# Designing a minibinder against an Lrp/AsnC regulator

The target is an Lrp/AsnC family transcriptional regulator from an uncultured Jannaschia species, possibly just one domain of it.

Target sequence: MLDDLDRRLLRLWQAEPEMGPADLAALLDLPAARVTRRIEKLREAGIVRGVRGVIDWAALGYSVEVSLRFQLEKSVPGAFDAFLAAARDVPEVTEIQTFLGRVDVRLVAIARDLAHWQSLYRDRILTLPHIAEIEALMHVATVKTDQSLPI

The 93-residue starting binder: DLRELIEELDPDDDDYRITVRYYETPDGRRFLFIRLQLKGDDDDDDSDSGKFRQIVVLPLSPDMTDEEIIELAKKVIELLKEMLDLWLAKKRR

Co-folded model of the target and the binder:
Amino acid sequence: MLDDLDRRLLRLWQAEPEMGPADLAALLDLPAARVTRRIEKLREAGIVRGVRGVIDWAALGYSVEVSLRFQLEKSVPGAFDAFLAAARDVPEVTEIQTFLGRVDVRLVAIARDLAHWQSLYRDRILTLPHIAEIEALMHVATVKTDQSLPI
Amino acid sequence: DLRELIEELDPDDDDYRITVRYYETPDGRRFLFIRLQLKGDDDDDDSDSGKFRQIVVLPLSPDMTDEEIIELAKKVIELLKEMLDLWLAKKRR
Repeated sequence: MLDDLDRRLLRLWQAEPEMGPADLAALLDLPAARVTRRIEKLREAGIVRGVRGVIDWAALGYSVEVSLRFQLEKSVPGAFDAFLAAARDVPEVTEIQTFLGRVDVRLVAIARDLAHWQSLYRDRILTLPHIAEIEALMHVATVKTDQSLPI
Repeated sequence: DLRELIEELDPDDDDYRITVRYYETPDGRRFLFIRLQLKGDDDDDDSDSGKFRQIVVLPLSPDMTDEEIIELAKKVIELLKEMLDLWLAKKRR
């Protein structure tokens, strides 16, 4: 359970992720060593899992982002492992998630344009092993998402 | 009327359904939504075998004319039909 200091710290840091412990400490009116120790404890507890940059793929020339959902041929032994290994080898695949339920695997892929996506679909996506079902949601032009937690 | 012209692009086919819709948000952003799915792939169906669904969301440049938007929609429809053909060819193998 998060205490009041933890919540205040996380709100400030989430708003300004580049801020170091000394700056956070000044805003909290606390010693920097105390803030540093609290951050370390939050990381050790798995509450802070990391810091990650959010990239505007459209600015890098990738105007198409595709969310792909797959069901695999579950009766085939090792279908998940084979699919995941092949999917990791596709450079345009930026995220891979596994689930329990109707959807087995979700991929996120990026492409320069729809023509490039068609080629990736034919050559790299449909060639992934053991696909039973596929659904794609294609967005043209990247839309930034707010990844802040409501805390 | 662009919305009506876009909705007239929905083809009548025995095997698949294509839905094409044009939206404009209150803040002036314009979008095309194009969905292709095999008939029988309704989310209410307990059988999920052989499902194929493709959804395209296209934000439109503010300077696109109605004619350009209609032509873009037609091109995306053909792209989705080609992707369906590739899927069906894969499933036959």

The site combines a target strand, A132 to A141, with helical residues from L114 to L126. The binder's third strand pairs with that strand through backbone hydrogen bonds, while its second helix rests against the helical residues.

All structures and binding effects here are computed, and no binder was made or tested. Each variant changes the incumbent, the best design so far, and is compared with it.

## D48->M + F52->M + V56->K

Binder D48 grazes target E133, F52 rests on target I134, and V56 on target M138. What follows from replacing all three?

The variant is expected to be a much weaker binder, with no reliable pose. Lysine's charge may suit nonpolar M138 poorly, but any of the substitutions could be responsible.

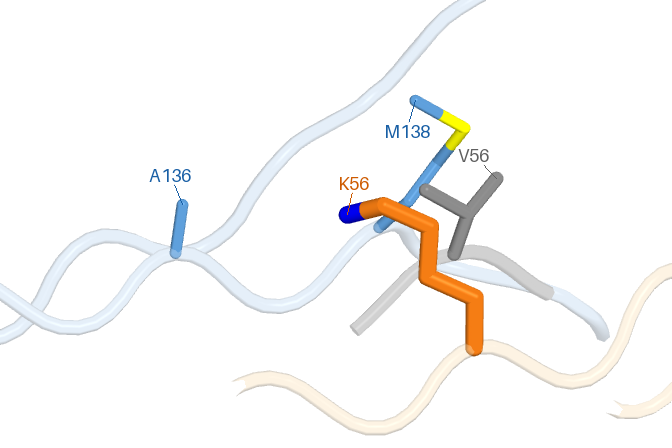
V56->K near target A136 and M138, with the old side chain gray, the new one orange and target residues blue. Throughout, dashed lines are the polar contacts of just the one model drawn; only those that persist from model to model count as bonds in the text.

## G50->H

Binder loop residue G50 lies at the fringe of target A132 and E133. Does a histidine matter here?

Predicted binding is about unchanged. H50 only brushes A132, so it probably adds little useful surface.

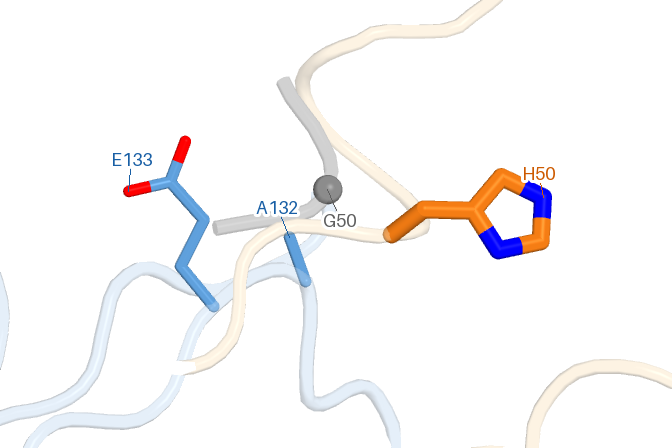
G50->H beside target A132 and E133.

## V56->R + V57->A

Binder V56 touches target M138, while V57 lies against target H139 and pairs its backbone with M138 and V140. How do arginine and alanine fare?

A much weaker binder is expected, and the model cannot place it confidently. Valine favors strand structure, so losing both may loosen the pairing, and position 56 again brings a charge toward M138.

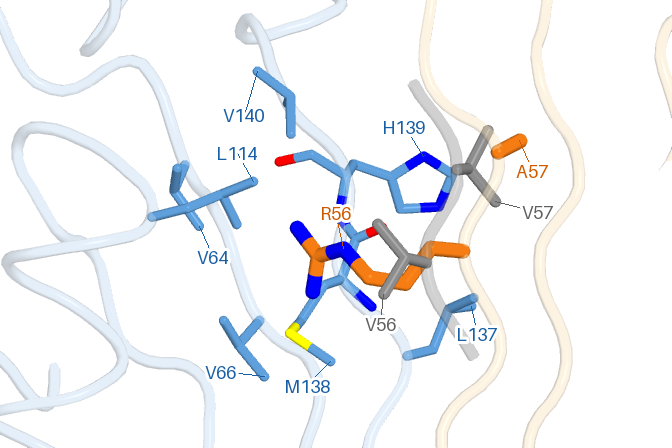
V56->R + V57->A laid onto the earlier pose, near target M138, H139 and V140.

## R53->L + V56->I

Binder R53 forms a salt bridge with target E135 and backbone bonds with I134 and A136, and V56 contacts M138. What if both become larger aliphatic groups than valine?

Expected binding stays about level. L53 still touches E135 and bonds to A136, but loses the salt bridge and the I134 bond. I56 reaches target L114 and V140 as well as M138. The effects may cancel, or both may be small.

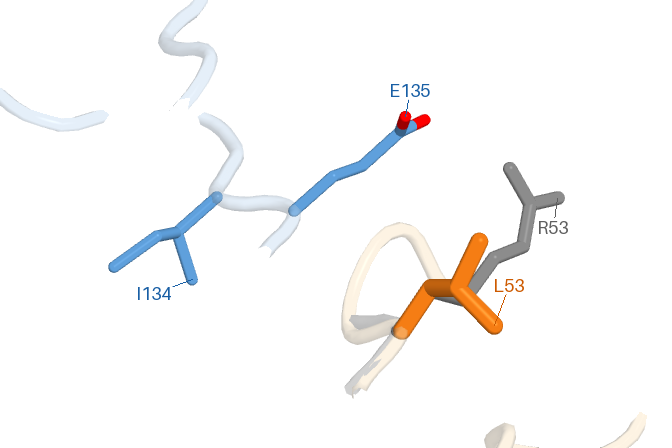
R53->L beside target I134 and E135.

## D48->N + R53->Y + L86->Q

Binder D48 skims target E133, R53 pairs with the target strand and E135, and L86 leans on target Y121 and R122. What does this combination do?

It is expected to bind much more weakly and has no dependable pose. Since the salt bridge proved dispensable in the previous variant, tyrosine's bulk or glutamine's polarity is a likelier cause, though neither is isolated.

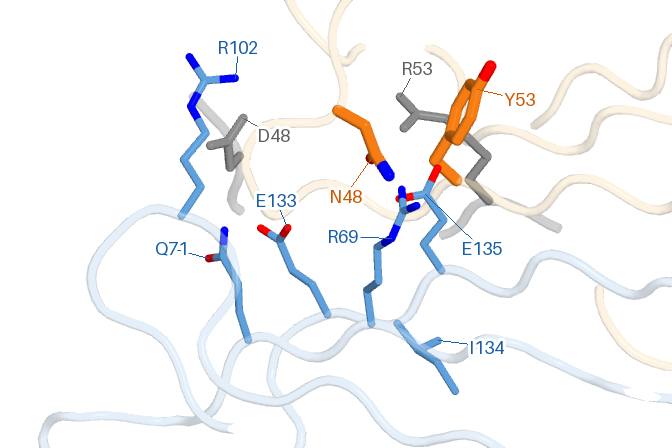
R53->Y and D48->N laid onto the earlier pose, near target R102, E133 and E135.

## Q54->R + L80->I

Binder Q54 sits against target M138, which L80 hardly reaches. How do these substitutions compare?

The prediction is a much weaker binder with an uncertain pose. Arginine may bring charge into nonpolar surroundings, or the branched isoleucine may disturb the binder's helix.

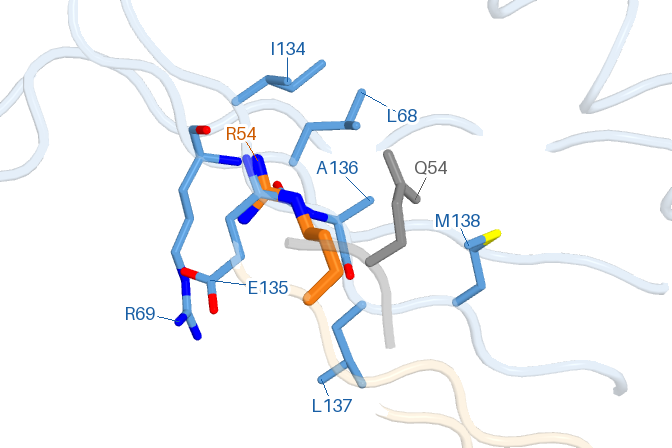
Q54->R laid onto the earlier pose, near target L68, I134, A136 and M138.

## F52->L + V57->I + L86->W

Binder F52 contacts target I134, V57 pairs with the target strand beside H139, and L86 meets target Y121 and R122. What happens when all stay hydrophobic but change shape?

This variant is expected to be a weaker binder. No trustworthy pose emerges, so contacts cannot identify the cause.

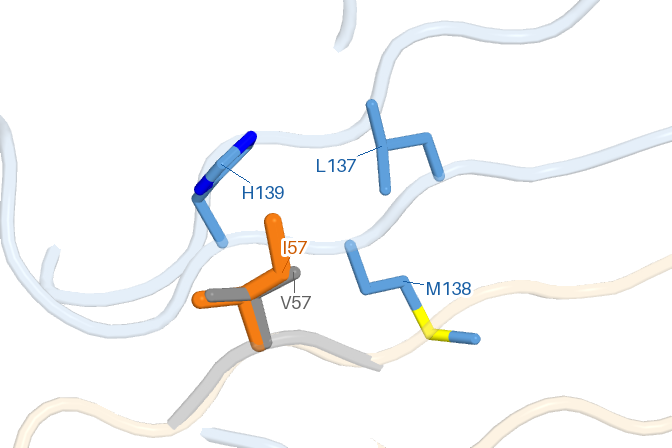
V57->I laid onto the earlier pose, near target L137, M138 and H139.

## F52->Q

The ring of binder F52 lies on target I134. What does glutamine alone do here?

Weaker binding is expected, again without a clear pose. Methionine and leucine also appeared here in weaker variants, which suggests that the position prefers an aromatic ring.

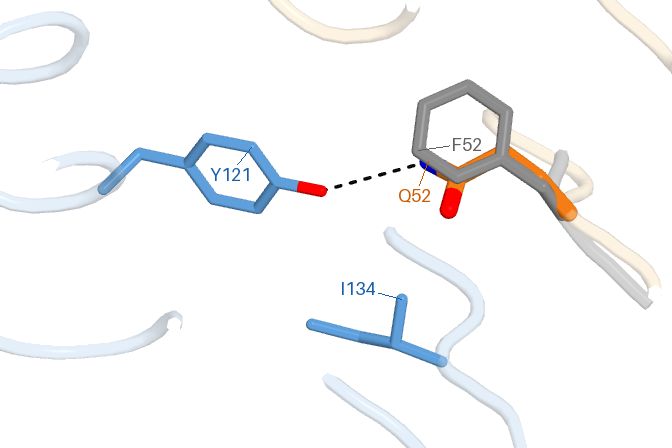
F52->Q near target Y121 and I134.

## K51->Y + E82->Q

Binder K51 touches target E133 and sits near the like-charged target R102, while E82 hydrogen-bonds to target Q118. Does removing both charges matter?

The variant is expected to bind about as well as the incumbent, which remains the starting design. Y51 keeps the E133 contact and adds a backbone bond with target I134, and Q82 still bonds to Q118. Neither charge appears decisive.

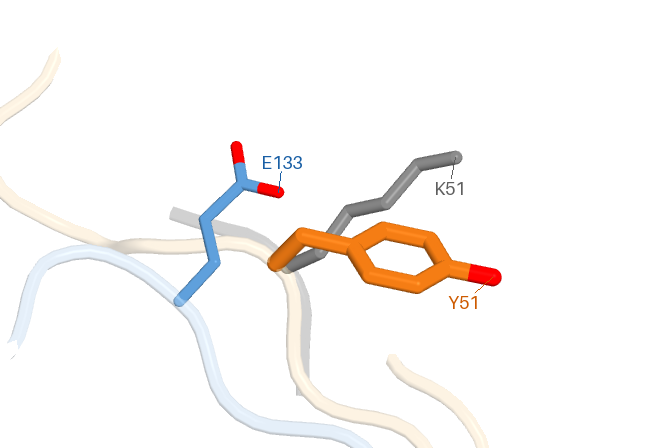
K51->Y beside target E133.

## K90->Y

Binder K90, late in the second helix, lies on target L126 and I131 and hydrogen-bonds to the L126 backbone. What does tyrosine change?

This is expected to be a much stronger binder, and it becomes the incumbent. Y90 still covers L126 and I131, but now bonds to the backbone of target L128, H130 and I131. Its rigid ring probably fits the nonpolar side chains while holding the hydroxyl toward the loop's backbone.

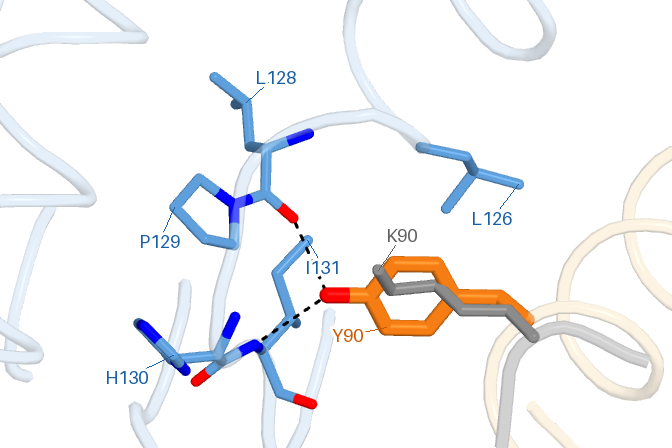
K90->Y among target L126, L128, P129, H130 and I131.

## L80->Y + M83->W + W87->R

Binder L80 is marginal to target M138. M83 contacts target W117 and Y121, and W87 spans target L126 and I131 to I134. How does this reworked helix fare?

Binding is predicted to be much weaker, with no settled pose. Arginine may be a poor replacement for the broad W87 ring, and the larger groups at 80 and 83 may crowd the interface.

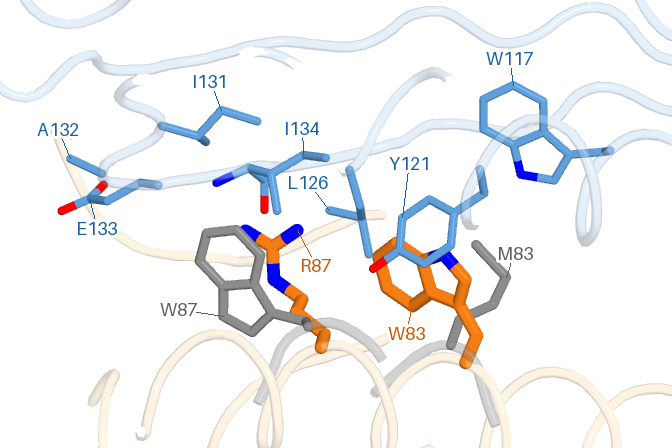
W87->R and M83->W laid onto the earlier pose, near target W117, Y121, I131 and I134.

## F52->W + P59->L

Binder F52 rests on target I134, and P59 on target V140. What comes of changing both ends of the pairing strand?

A stronger binder is expected, so both substitutions join Y90 in the incumbent. W52 hydrogen-bonds to target Y121 and makes a backbone bond to E133. L59 forms backbone bonds with target V140 and T142.

Tryptophan adds a donor to an aromatic ring, and leucine supplies the backbone NH that proline lacks, so either could explain the gain. It comes despite lost contacts from binder K51 to target E133, Y90 to target H130, and K91 to target E73.

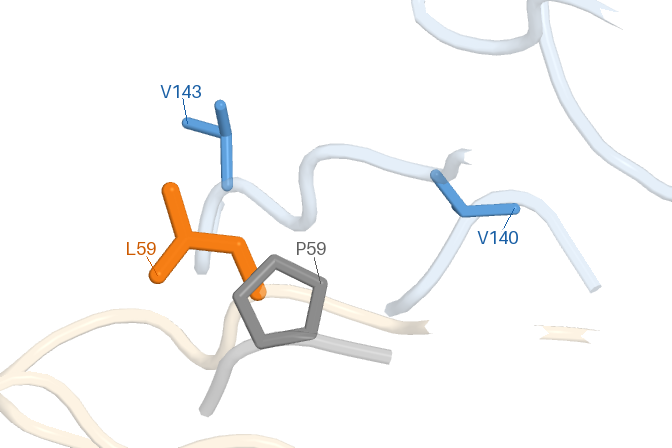
P59->L beside target V140 and V143.

## L59->M + V76->A

Binder L59 bonds through its backbone to target V140 and T142, and V76 just reaches target L114. What do methionine and alanine do?

The variant is expected to be a much weaker binder. M59 pairs with target V140 and V143 and touches T142, while A76 grazes target L149. Other contacts appear, including binder S61 with target V143, but binder W52 and M83 lose backbone bonds to target E133 and Y121. These shifts do not clearly explain so large a drop, though alanine may leave the binder's own core underpacked.

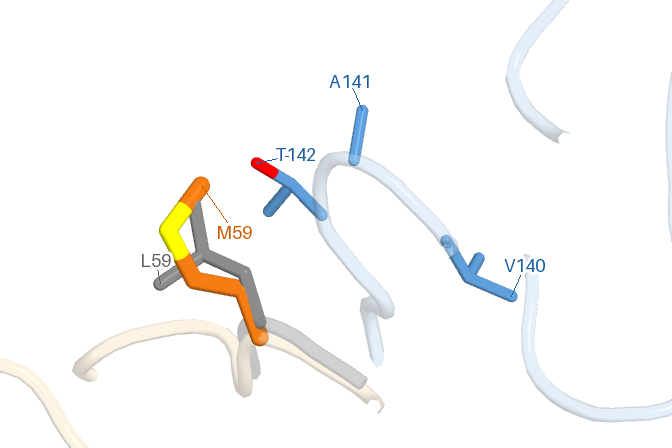
L59->M beside target V140, A141 and T142.

## L86->W

Binder L86 lies against target Y121 and R122. What does tryptophan do on its own?

Predicted binding hardly moves, and the incumbent stays. W86 adds target Q118, binder S61 meets target V143, and Y90 regains its H130 bond, but binder M83 loses target W117. The ring seems tolerated, so it probably did not weaken the earlier variant containing it.

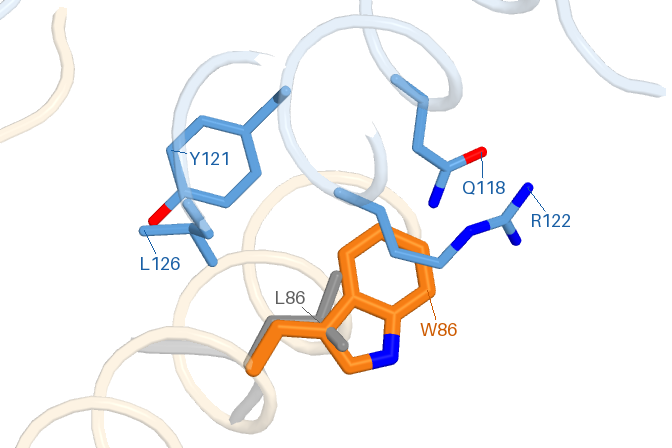
L86->W near target Q118, Y121, R122 and L126.

## Q54->W + S61->L + L86->W

Binder Q54 touches target M138, S61 target K144, and L86 target Y121 and R122. How does enlarging all three turn out?

The result is expected to be a stronger binder and becomes the incumbent. W54 nestles among target L68, W117, Y121, I134, A136 and M138, a largely nonpolar pocket that plausibly suits it better than glutamine or arginine. L61 contacts target T142 and V143, with a backbone bond to T142, and W86 again adds Q118. Binder W52 gains contact with target I134 and Y90 bonds to H130, while W87 leaves L126.

Because L86->W alone made little difference, the gain probably comes from position 54, position 61 or both.

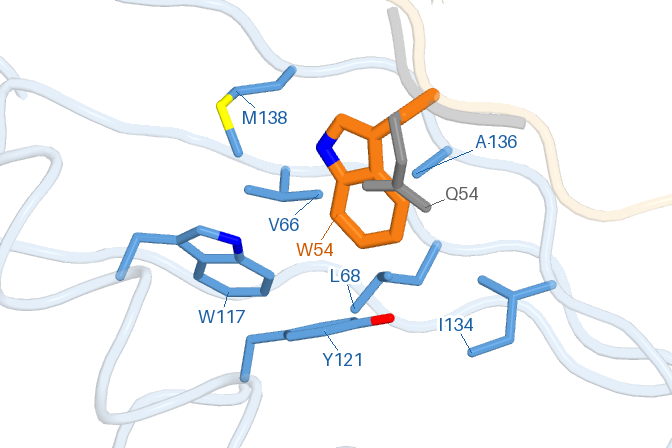
Q54->W among target L68, W117, Y121, I134, A136 and M138.

## What the target asks of a binder

The best design carries F52->W + Q54->W + P59->L + S61->L + L86->W + K90->Y. It has a confidently modelled interface and is expected to be a much stronger binder than the start.

Final sequence: DLRELIEELDPDDDDYRITVRYYETPDGRRFLFIRLQLKGDDDDDDSDSGKWRWIVVLLLLPDMTDEEIIELAKKVIELLKEMLDWWLAYKRR

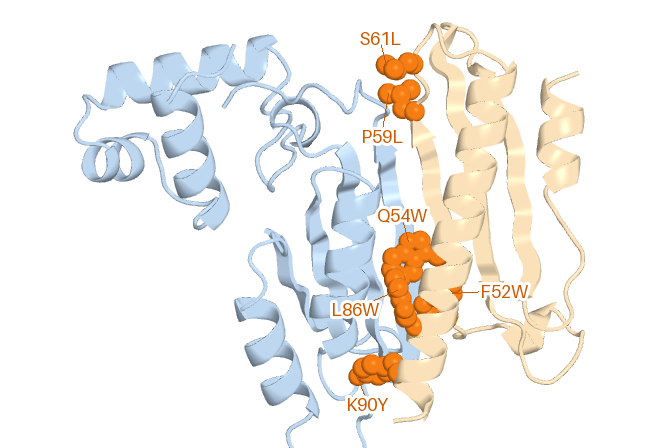
The final complex, with the target pale blue, the binder pale orange and side chains that differ from the start as orange spheres.

The predictions favor a binder strand whose positions 53, 55, 57 and 59 pair with the target backbone from I134 to T142. Along it, they favor an aromatic at 52, tryptophan at 54, branched nonpolar residues at 56 and 57, and leucine at 59 and 61, though most of these preferences come from combined substitutions.

On the binder's helix, the clearest preference is tyrosine at 90, offering a ring to target L126 and I131 and a hydroxyl to the nearby backbone. M83 and W87 appear worth keeping, and position 86 accepts leucine or tryptophan. Positions 50, 51 and 82 tolerate the changes tried.

The predictions argue against losing the ring at 52 and, less directly, against positive charge at 54, 56 or 87 and alanine at 57 or 76.